Side-chain substitutions in a nanobody designed against a GIY-YIG nuclease family protein

The surface covered by this 120-residue nanobody spans strands, adjoining loops and a helical patch of its target, a GIY-YIG nuclease family protein from Alphaproteobacteria. None of the binders described here has been made or assayed, and all structures and binding effects are computed.

Target sequence: MDRQERKAAVAAYKERKPAWGVYAIICAATGEAWVGSSLRVDTQKNRIWFELGLGKSPHAALQAAWNQHGGSVFRFEELERLREDFPELERDDELKKRQALWQSRLQASAV

Starting nanobody, numbered sequentially rather than by an antibody scheme: QVQLVESGGGLVQAGGSLRLSCAASGSIYNILSMGWYRQAPGKQREVVATSVGRNLTFYADSVKGRFTISRDNDKNTVDLQMNNLKPEDTADYYCRAFIRESPNDLYPYWGQGTQVTVSS

Co-folded model of the target and the binder:
Amino acid sequence: MDRQERKAAVAAYKERKPAWGVYAIICAATGEAWVGSSLRVDTQKNRIWFELGLGKSPHAALQAAWNQHGGSVFRFEELERLREDFPELERDDELKKRQALWQSRLQASAV
Amino acid sequence: QVQLVESGGGLVQAGGSLRLSCAASGSIYNILSMGWYRQAPGKQREVVATSVGRNLTFYADSVKGRFTISRDNDKNTVDLQMNNLKPEDTADYYCRAFIRESPNDLYPYWGQGTQVTVSS
């Protein structure tokens, strides 16, 4: 492995950092918000926007708002991340706890 | 603690104009969105116009072409220019904002409201 290949491998490894976090989807037309959690919050928007664009979101209220108002009035907001060294065994419970706190703060539905 | 304060409401004849203003003050890291809502007596509160992020705006169909929302991120204000007012625009108008007090503290806020009365 030459020096450039080794540098690329190190960069790719660093880019695989955990991105465990909580996010919001906000509809500007209604003021409504939805809060969820993700193991890859850094790429979660792409997956959600793709599903909504196909009309295939598992979240009926979110899909209905998207269809009625158009995707251009929606914003994806990363709310927070767990620290990179957070214990994996505690991850799911902590994400649930933080999602519930953000749902309360934003008066938001779950997704 | 963050506060939203509305101003600019009042009594105006049909066809007239008003400009509403809402200023956010307090411990503000940034503002995700600001907007205007209204509630007529006996009716549900409805969205009038919103400004999200830098470039995204929305208007209710009933106000398109007559109302213009504008936001000043340096002053943390949102204005609603209301032209060609109609009696059906009579309502309490409320400012709403989603504001970060710190990088991880995003909260919804409401103002206390300002009354707009449009006489025929």
């Amino acid at each position: 492995m030459d020096r450039q290949e080794r540098k690329a491998a190190v960069a790719a490894y660093k880019e695989r950092k955990p991105a465990w976090g909580v996010y919001a989807i906000i509809c500007a037309a209604t003021g409504e918000a939805w809060v969820g959690s993700s193991l890859r919050v850094d790429t979660q928007k792409n997956r959600i926007w793709f599903e909504l664009g196909l009309g295939k979101s598992p979240h009926a209220a979110l899909q209905a708002a998207w269809n009625q108002h158009g995707g251009s009035v929606f914003r994806f907001e990363e709310l927070e991340r767990l620290r990179e060294d957070f214990p994996e065994l505690e991850r799911d419970d902590e994400l649930k706890k933080r999602q519930a706190l953000w749902q309360s703060r934003l008066q938001a539905s779950a997704v | 603690q963050v506060q939203l304060v509305e101003s600019g409401g009042g009594l105006v004849q049909a066809g007239g104009s008003l400009r509403l203003s809402c200023a956010a003050s307090g411990s503000i890291y940034n503002i995700l969105s600001m907007g205007w809502y209204r509630q007529a007596p006996g009716k549900q509160r409805e969205v009038v116009a919103t400004s999200v992020g830098r470039n995204l705006t929305f208007y209710a169909d009933s106000v398109k072409g007559r109302f213009t929302i504008s936001r000043d991120n340096d002053k943390n204000t949102v204005d609603l220019q209301m032209n060609n007012l109609k009696p059906e625009d009579t309502a309490d108008y409320y400012c709403r904002a989603f504001i970060r007090e710190s990088p991880n503290d995003l909260y919804p806020y409401w103002g206390q409201g300002t009354q707009v009365t449009v006489s025929s």

In the starting model, the binder's CDR2 loop lies against target Ala28, Ala29, Ser72, Val73 and Arg75, while CDR3 reaches target Glu77, Leu79, Trp102, Arg105 and Leu106. Each mutant is built from and compared with the reference, the best design so far.

The predicted binding outcome for p.Leu32Phe/p.Leu56Met, against the starting reference, is a loss. Binder Leu32 originally rests against target Glu77, and binder Leu56 against target Ser72 and Val73. The mutant cannot be placed reliably, so neither the bulkier ring nor the more flexible methionine can be singled out.

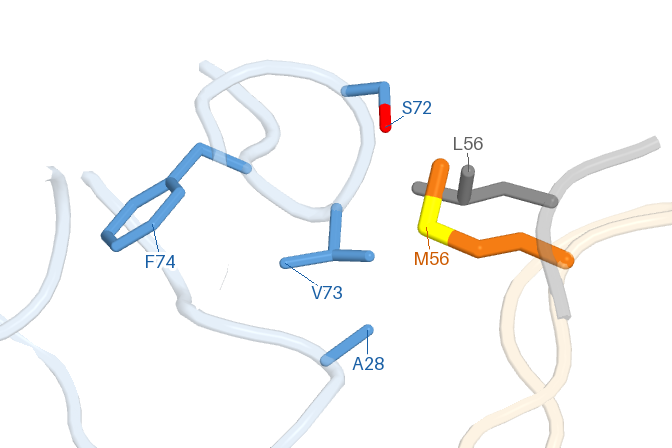
Substitution p.Leu56Met is shown with the old side chain in gray, the new in orange, and target Ala28, Ser72, Val73 and Phe74 in blue. Here and below, any dashes link polar atoms that lie close in one sampled model; the text goes by what most predictions agree on, which may be fewer bonds.

The computed effect of p.Thr50Tyr/p.Phe98Leu/p.Tyr107Asn on binding is a reduction. In the reference, binder Thr50 hydrogen-bonds to the target's Ala28 backbone, Phe98 touches target Leu106, and Tyr107 hydrogen-bonds to target Arg105. Tyrosine may be too large for position 50, but the new contacts are uncertain.

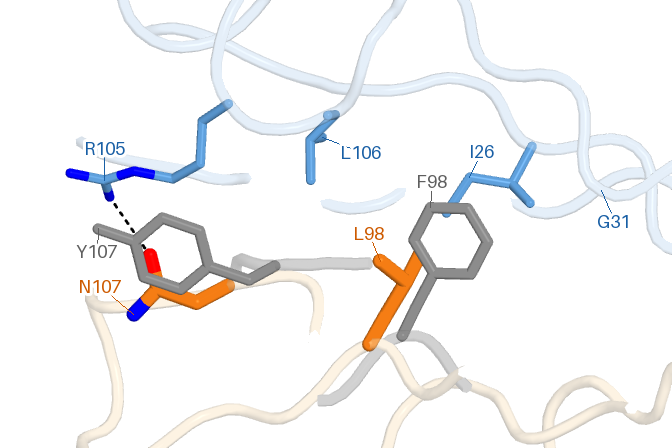
Substitutions p.Phe98Leu/p.Tyr107Asn appear beside target Ile26, Gly31, Arg105 and Leu106.

Modelled binding under p.Leu56Trp/p.Phe58Ile/p.Asn104Asp is impaired. Beforehand, binder Leu56 meets target Ser72 and Val73, Phe58 covers target Ala29, and Asn104 only grazes the surface. No dependable arrangement emerges to show which change matters.

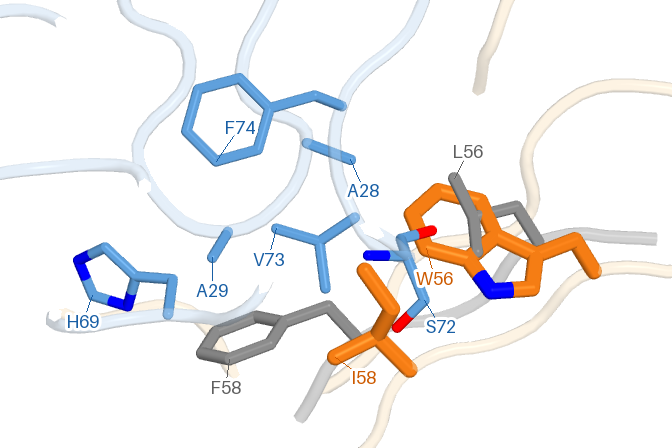
Substitutions p.Leu56Trp/p.Phe58Ile are shown near target Ala28, Ala29, Ser72 and Val73.

The p.Gly53Glu mutant is predicted to bind more weakly than the reference. Binder Gly53 lies at the edge of target Arg75, where an acidic side chain might seem attractive, yet the mutant has no well-defined placement. The loop may depend on glycine's small size or backbone freedom.

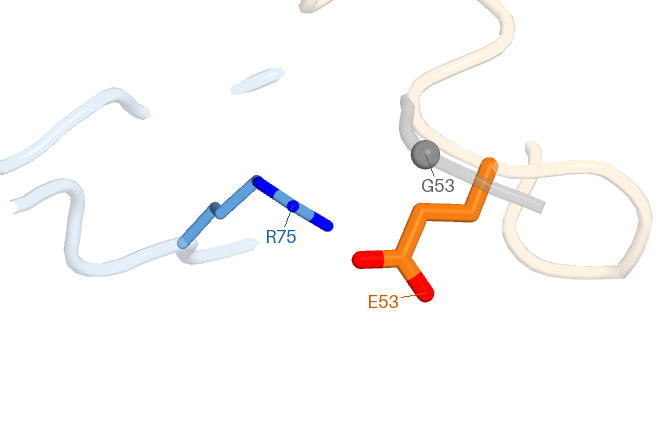
Substitution p.Gly53Glu is laid onto the reference pose beside target Arg75.

With p.Arg54Asp/p.Phe98Met/p.Pro108Asn, binding is expected to be greatly improved. Binder Met98 keeps phenylalanine's contact with target Leu106 and also reaches target Ile26. Binder Asn108 exchanges proline's packing against target Arg105 and Leu106 for a hydrogen bond to the latter's backbone, while position 54 has no persistent contact in either form. Elsewhere, binder Val47 gains target Thr30, and Tyr107 loses its hydrogen bond to target Arg105. A flexible nonpolar chain and a new hydrogen bond plausibly help, although their contributions cannot be separated. This mutant becomes the reference.

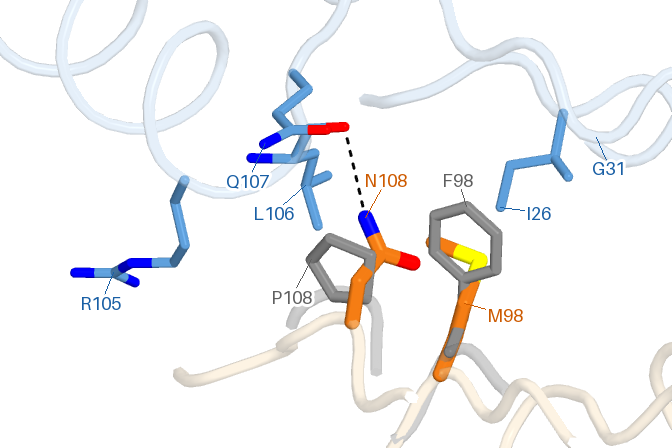
Substitutions p.Phe98Met/p.Pro108Asn appear with target Ile26, Gly31, Arg105, Leu106 and Gln107.

For p.Phe58Leu, the predicted outcome against the new reference is a large loss of binding. Binder Phe58 lies over target Ala28 and Ala29, whereas the leucine mutant cannot be positioned with confidence. A flat ring may cover these small residues better than a branched chain.

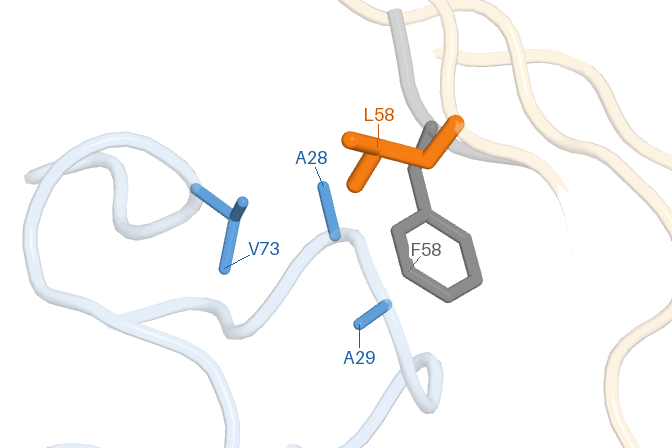
Substitution p.Phe58Leu is drawn with target Ala28, Ala29 and Val73.

The effect of p.Met98Tyr/p.Leu106Asp on computed binding is a large reduction. Binder Met98 contacts target Ile26 and Leu106, and the binder's own Leu106 sits against target Leu79, Trp102 and Leu106. Burying a carboxylate there would probably be costly, but the mutant's geometry is unresolved and the tyrosine may also contribute.

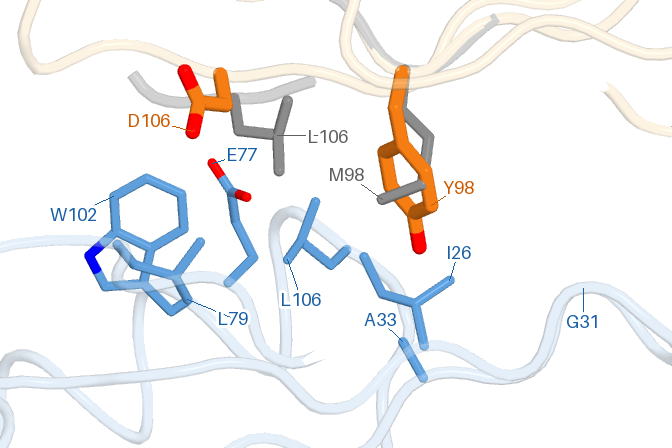
Substitutions p.Met98Tyr/p.Leu106Asp are overlaid on the reference pose near target Ile26, Leu79, Trp102 and Leu106.

Predicted binding under p.Leu32Ile/p.Thr50Val/p.Asp105Gly is severely impaired. In the reference, binder Leu32 touches target Arg75 and Glu77, Thr50 bonds to the target's Ala28 backbone, and Asp105 forms a salt bridge with target Arg105. Valine lacks the hydroxyl and glycine the charge, but without a trustworthy model of the complex the cause remains open.

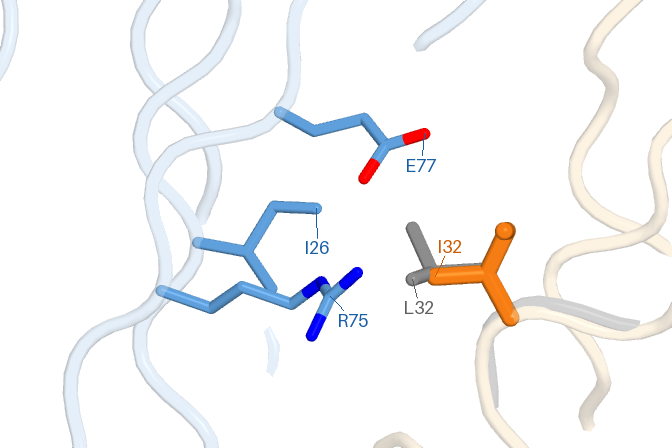
Substitution p.Leu32Ile is superimposed on the reference pose with target Ile26, Arg75 and Glu77.

The p.Asp105Leu mutant is computed to bind far more weakly than the reference. The salt bridge to target Arg105 disappears, leucine only brushes that residue and target Trp102, and binder Val47 loses target Thr30. A nonpolar side chain with little to pack against seems a poor replacement for a charged one.

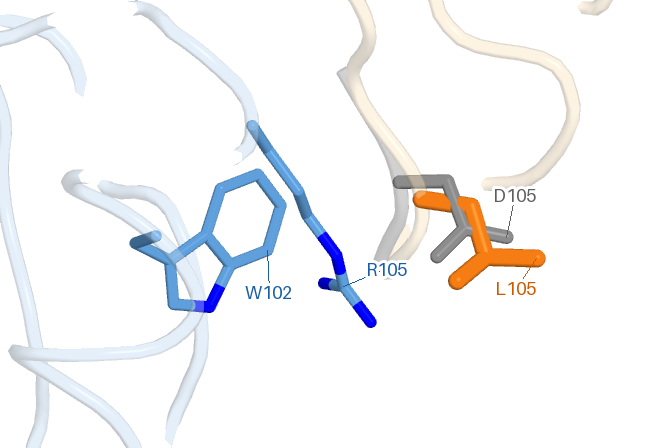
Substitution p.Asp105Leu is shown beside target Trp102 and Arg105.

With p.Leu106Phe, binding is expected to be badly compromised. The binder's new ring retains target Leu79 and Trp102 but loses target Leu106. Binder Leu32 gains target Ile26 while Val47 loses target Thr30, suggesting that the added bulk shifts how the nanobody sits.

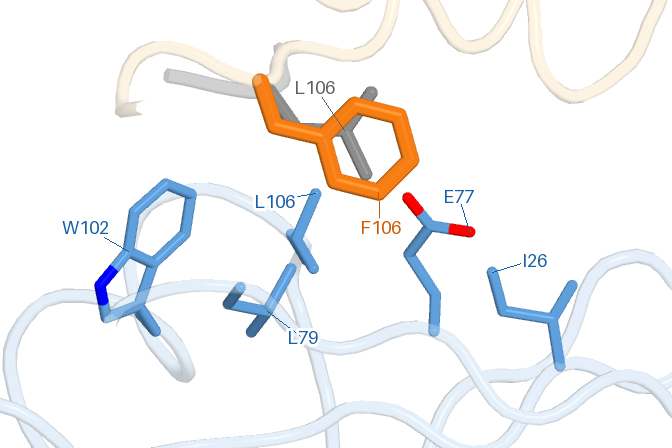
Substitution p.Leu106Phe appears among target Ile26, Glu77, Leu79, Trp102 and Leu106.

Carrying p.Arg100Trp, the binder is improved in predicted binding. Binder Arg100 forms a salt bridge with target Glu77 and a hydrogen bond to the target's Glu78 backbone. Tryptophan instead hydrogen-bonds to Glu77 and lies against target Glu77, Leu79 and Trp102, while binder Leu106 gives up target Leu79. The indole apparently suits this mixed surface by offering both a hydrogen-bond donor and a broad nonpolar face. The substitution is carried forward.

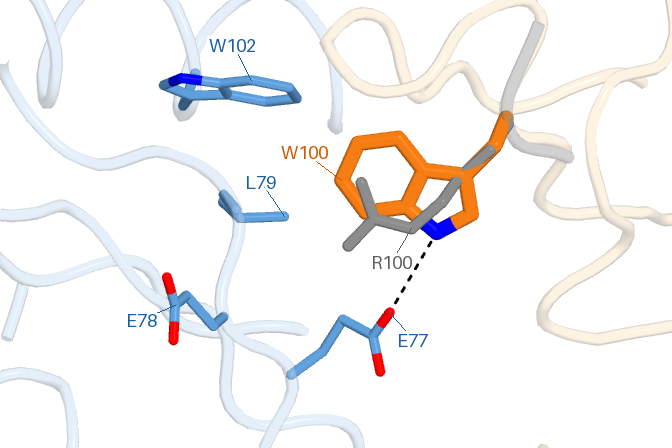
Substitution p.Arg100Trp is drawn with target Glu77, Glu78, Leu79 and Trp102.

The modelled binding outcome for p.Leu106Phe, repeated on this new reference, is again a large loss. Phenylalanine keeps leucine's contacts with target Trp102 and Leu106 and adds target Ile26 and Leu79. However, binder Val47 loses target Thr30 and Phe58 loses target Ala28, so extra local packing may come at the expense of fit elsewhere.

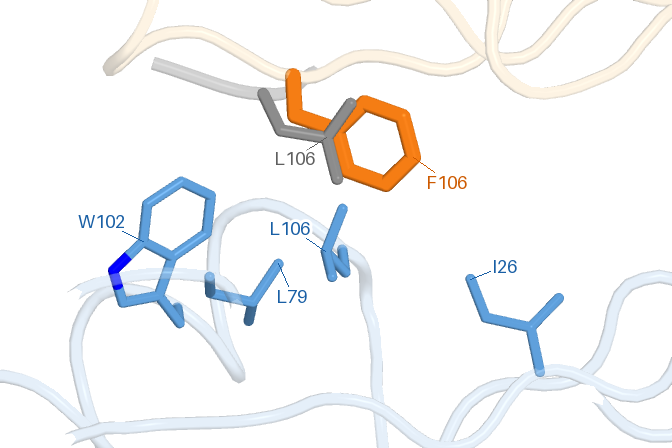
Substitution p.Leu106Phe is shown against target Ile26, Leu79, Trp102 and Leu106.

The predicted effect of p.Leu56Val on binding is roughly neutral. Binder Leu56 touches target Ala28 and Val73, whereas valine keeps only Val73, which binder Phe58 now also reaches. This may offset the shorter side chain, and the reference is retained.

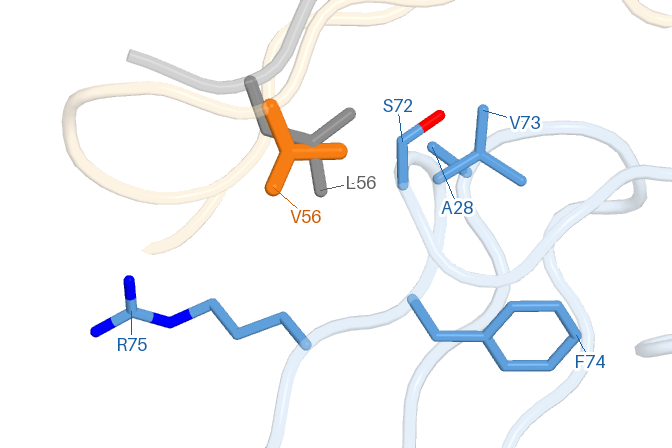
Substitution p.Leu56Val appears near target Ala28, Ser72, Val73, Phe74 and Arg75.

Computed binding under p.Val52Ile/p.Asp105Lys is improved. Binder Ile52 contacts target Ala28 and Arg75, as valine does, while Lys105 forfeits the salt bridge and merely skims target Trp102 and Arg105. Binder Thr50 gains packing against target Ala28, Leu56 loses it, and Leu32 loses target Arg75. These contacts do not clearly explain the gain, but they indicate that the salt bridge is dispensable here. Both substitutions enter the reference.

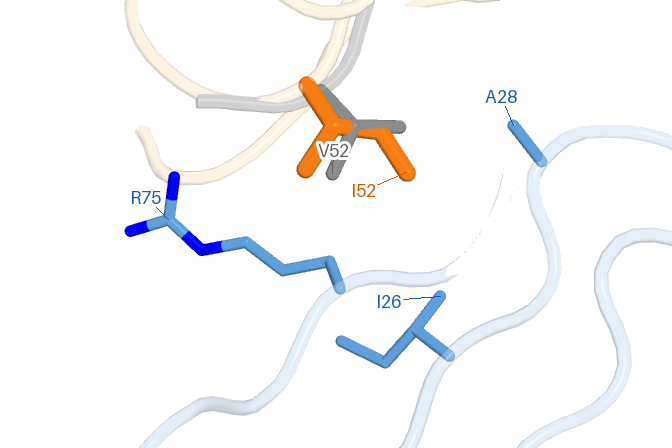
Substitution p.Val52Ile is drawn beside target Ile26, Ala28 and Arg75.

The p.Thr50Leu/p.Phe58Trp/p.Trp100Tyr mutant is predicted to bind far more weakly than the reference. It removes the binder hydroxyl that bonds to target Ala28, enlarges the ring over target Ala28 and Ala29, and replaces the indole against target Glu77, Leu79 and Trp102. Any of these could be responsible, and no reliable structure distinguishes them.

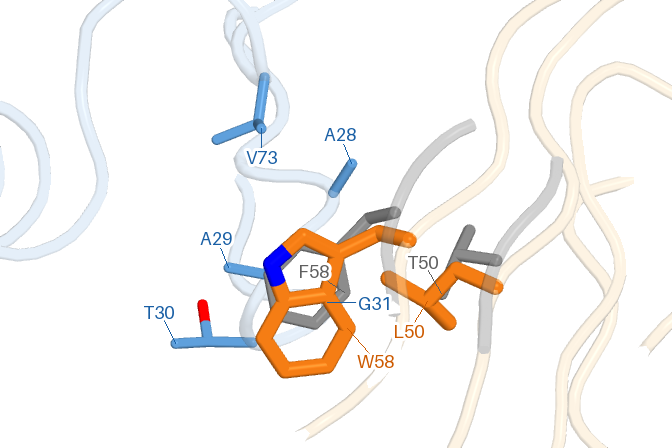
Substitutions p.Thr50Leu/p.Phe58Trp appear with target Ala28, Ala29, Thr30, Gly31 and Val73.

With p.Phe58Val, binding is expected to be compromised. Valine preserves the contacts with target Ala28 and Ala29 and adds target Val73. Binder Leu32 regains target Arg75, but Thr50 no longer packs against target Ala28. Touching the same residues apparently does not replace the coverage of a phenyl ring.

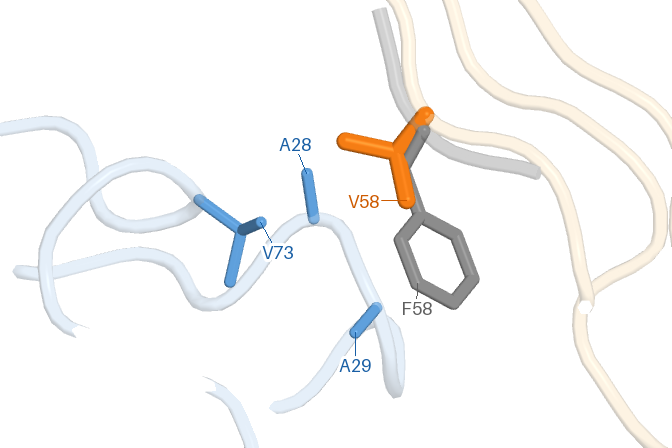
Substitution p.Phe58Val is shown next to target Ala28, Ala29 and Val73.

The best design overall carries p.Val52Ile/p.Arg54Asp/p.Phe98Met/p.Arg100Trp/p.Asp105Lys/p.Pro108Asn. Its interface is modelled with confidence, and its predicted binding is far better than that of the starting nanobody.

Final sequence: QVQLVESGGGLVQAGGSLRLSCAASGSIYNILSMGWYRQAPGKQREVVATSIGDNLTFYADSVKGRFTISRDNDKNTVDLQMNNLKPEDTADYYCRAMIWESPNKLYNYWGQGTQVTVSS

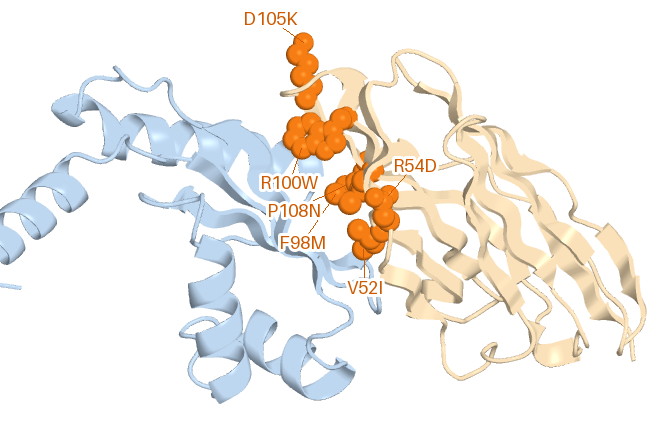
The final complex shows the target in pale blue and the binder in pale orange, with side chains that differ from the start as orange spheres.

Against this target, the predictions favor closely fitted nonpolar packing supported by hydrogen bonds to the backbone. In CDR3, they favor tryptophan at 100 across target Glu77, Leu79 and Trp102, and leucine at 106 against target Trp102 and Leu106. Flexible Met98 and polar Asn108 are favored as a group with Asp54 in the binder, as is Ile52 together with Lys105. Along the target's Ala28 to Gly31 loop, the binder keeps Phe58 and Val47 for packing and Thr50 and Arg96 for backbone hydrogen bonds, although only Phe58 is varied on its own. Binder position 56 accepts leucine or valine. The predictions disfavor glutamate at binder position 53, branched aliphatic residues at 58, leucine at 105 and phenylalanine at 106.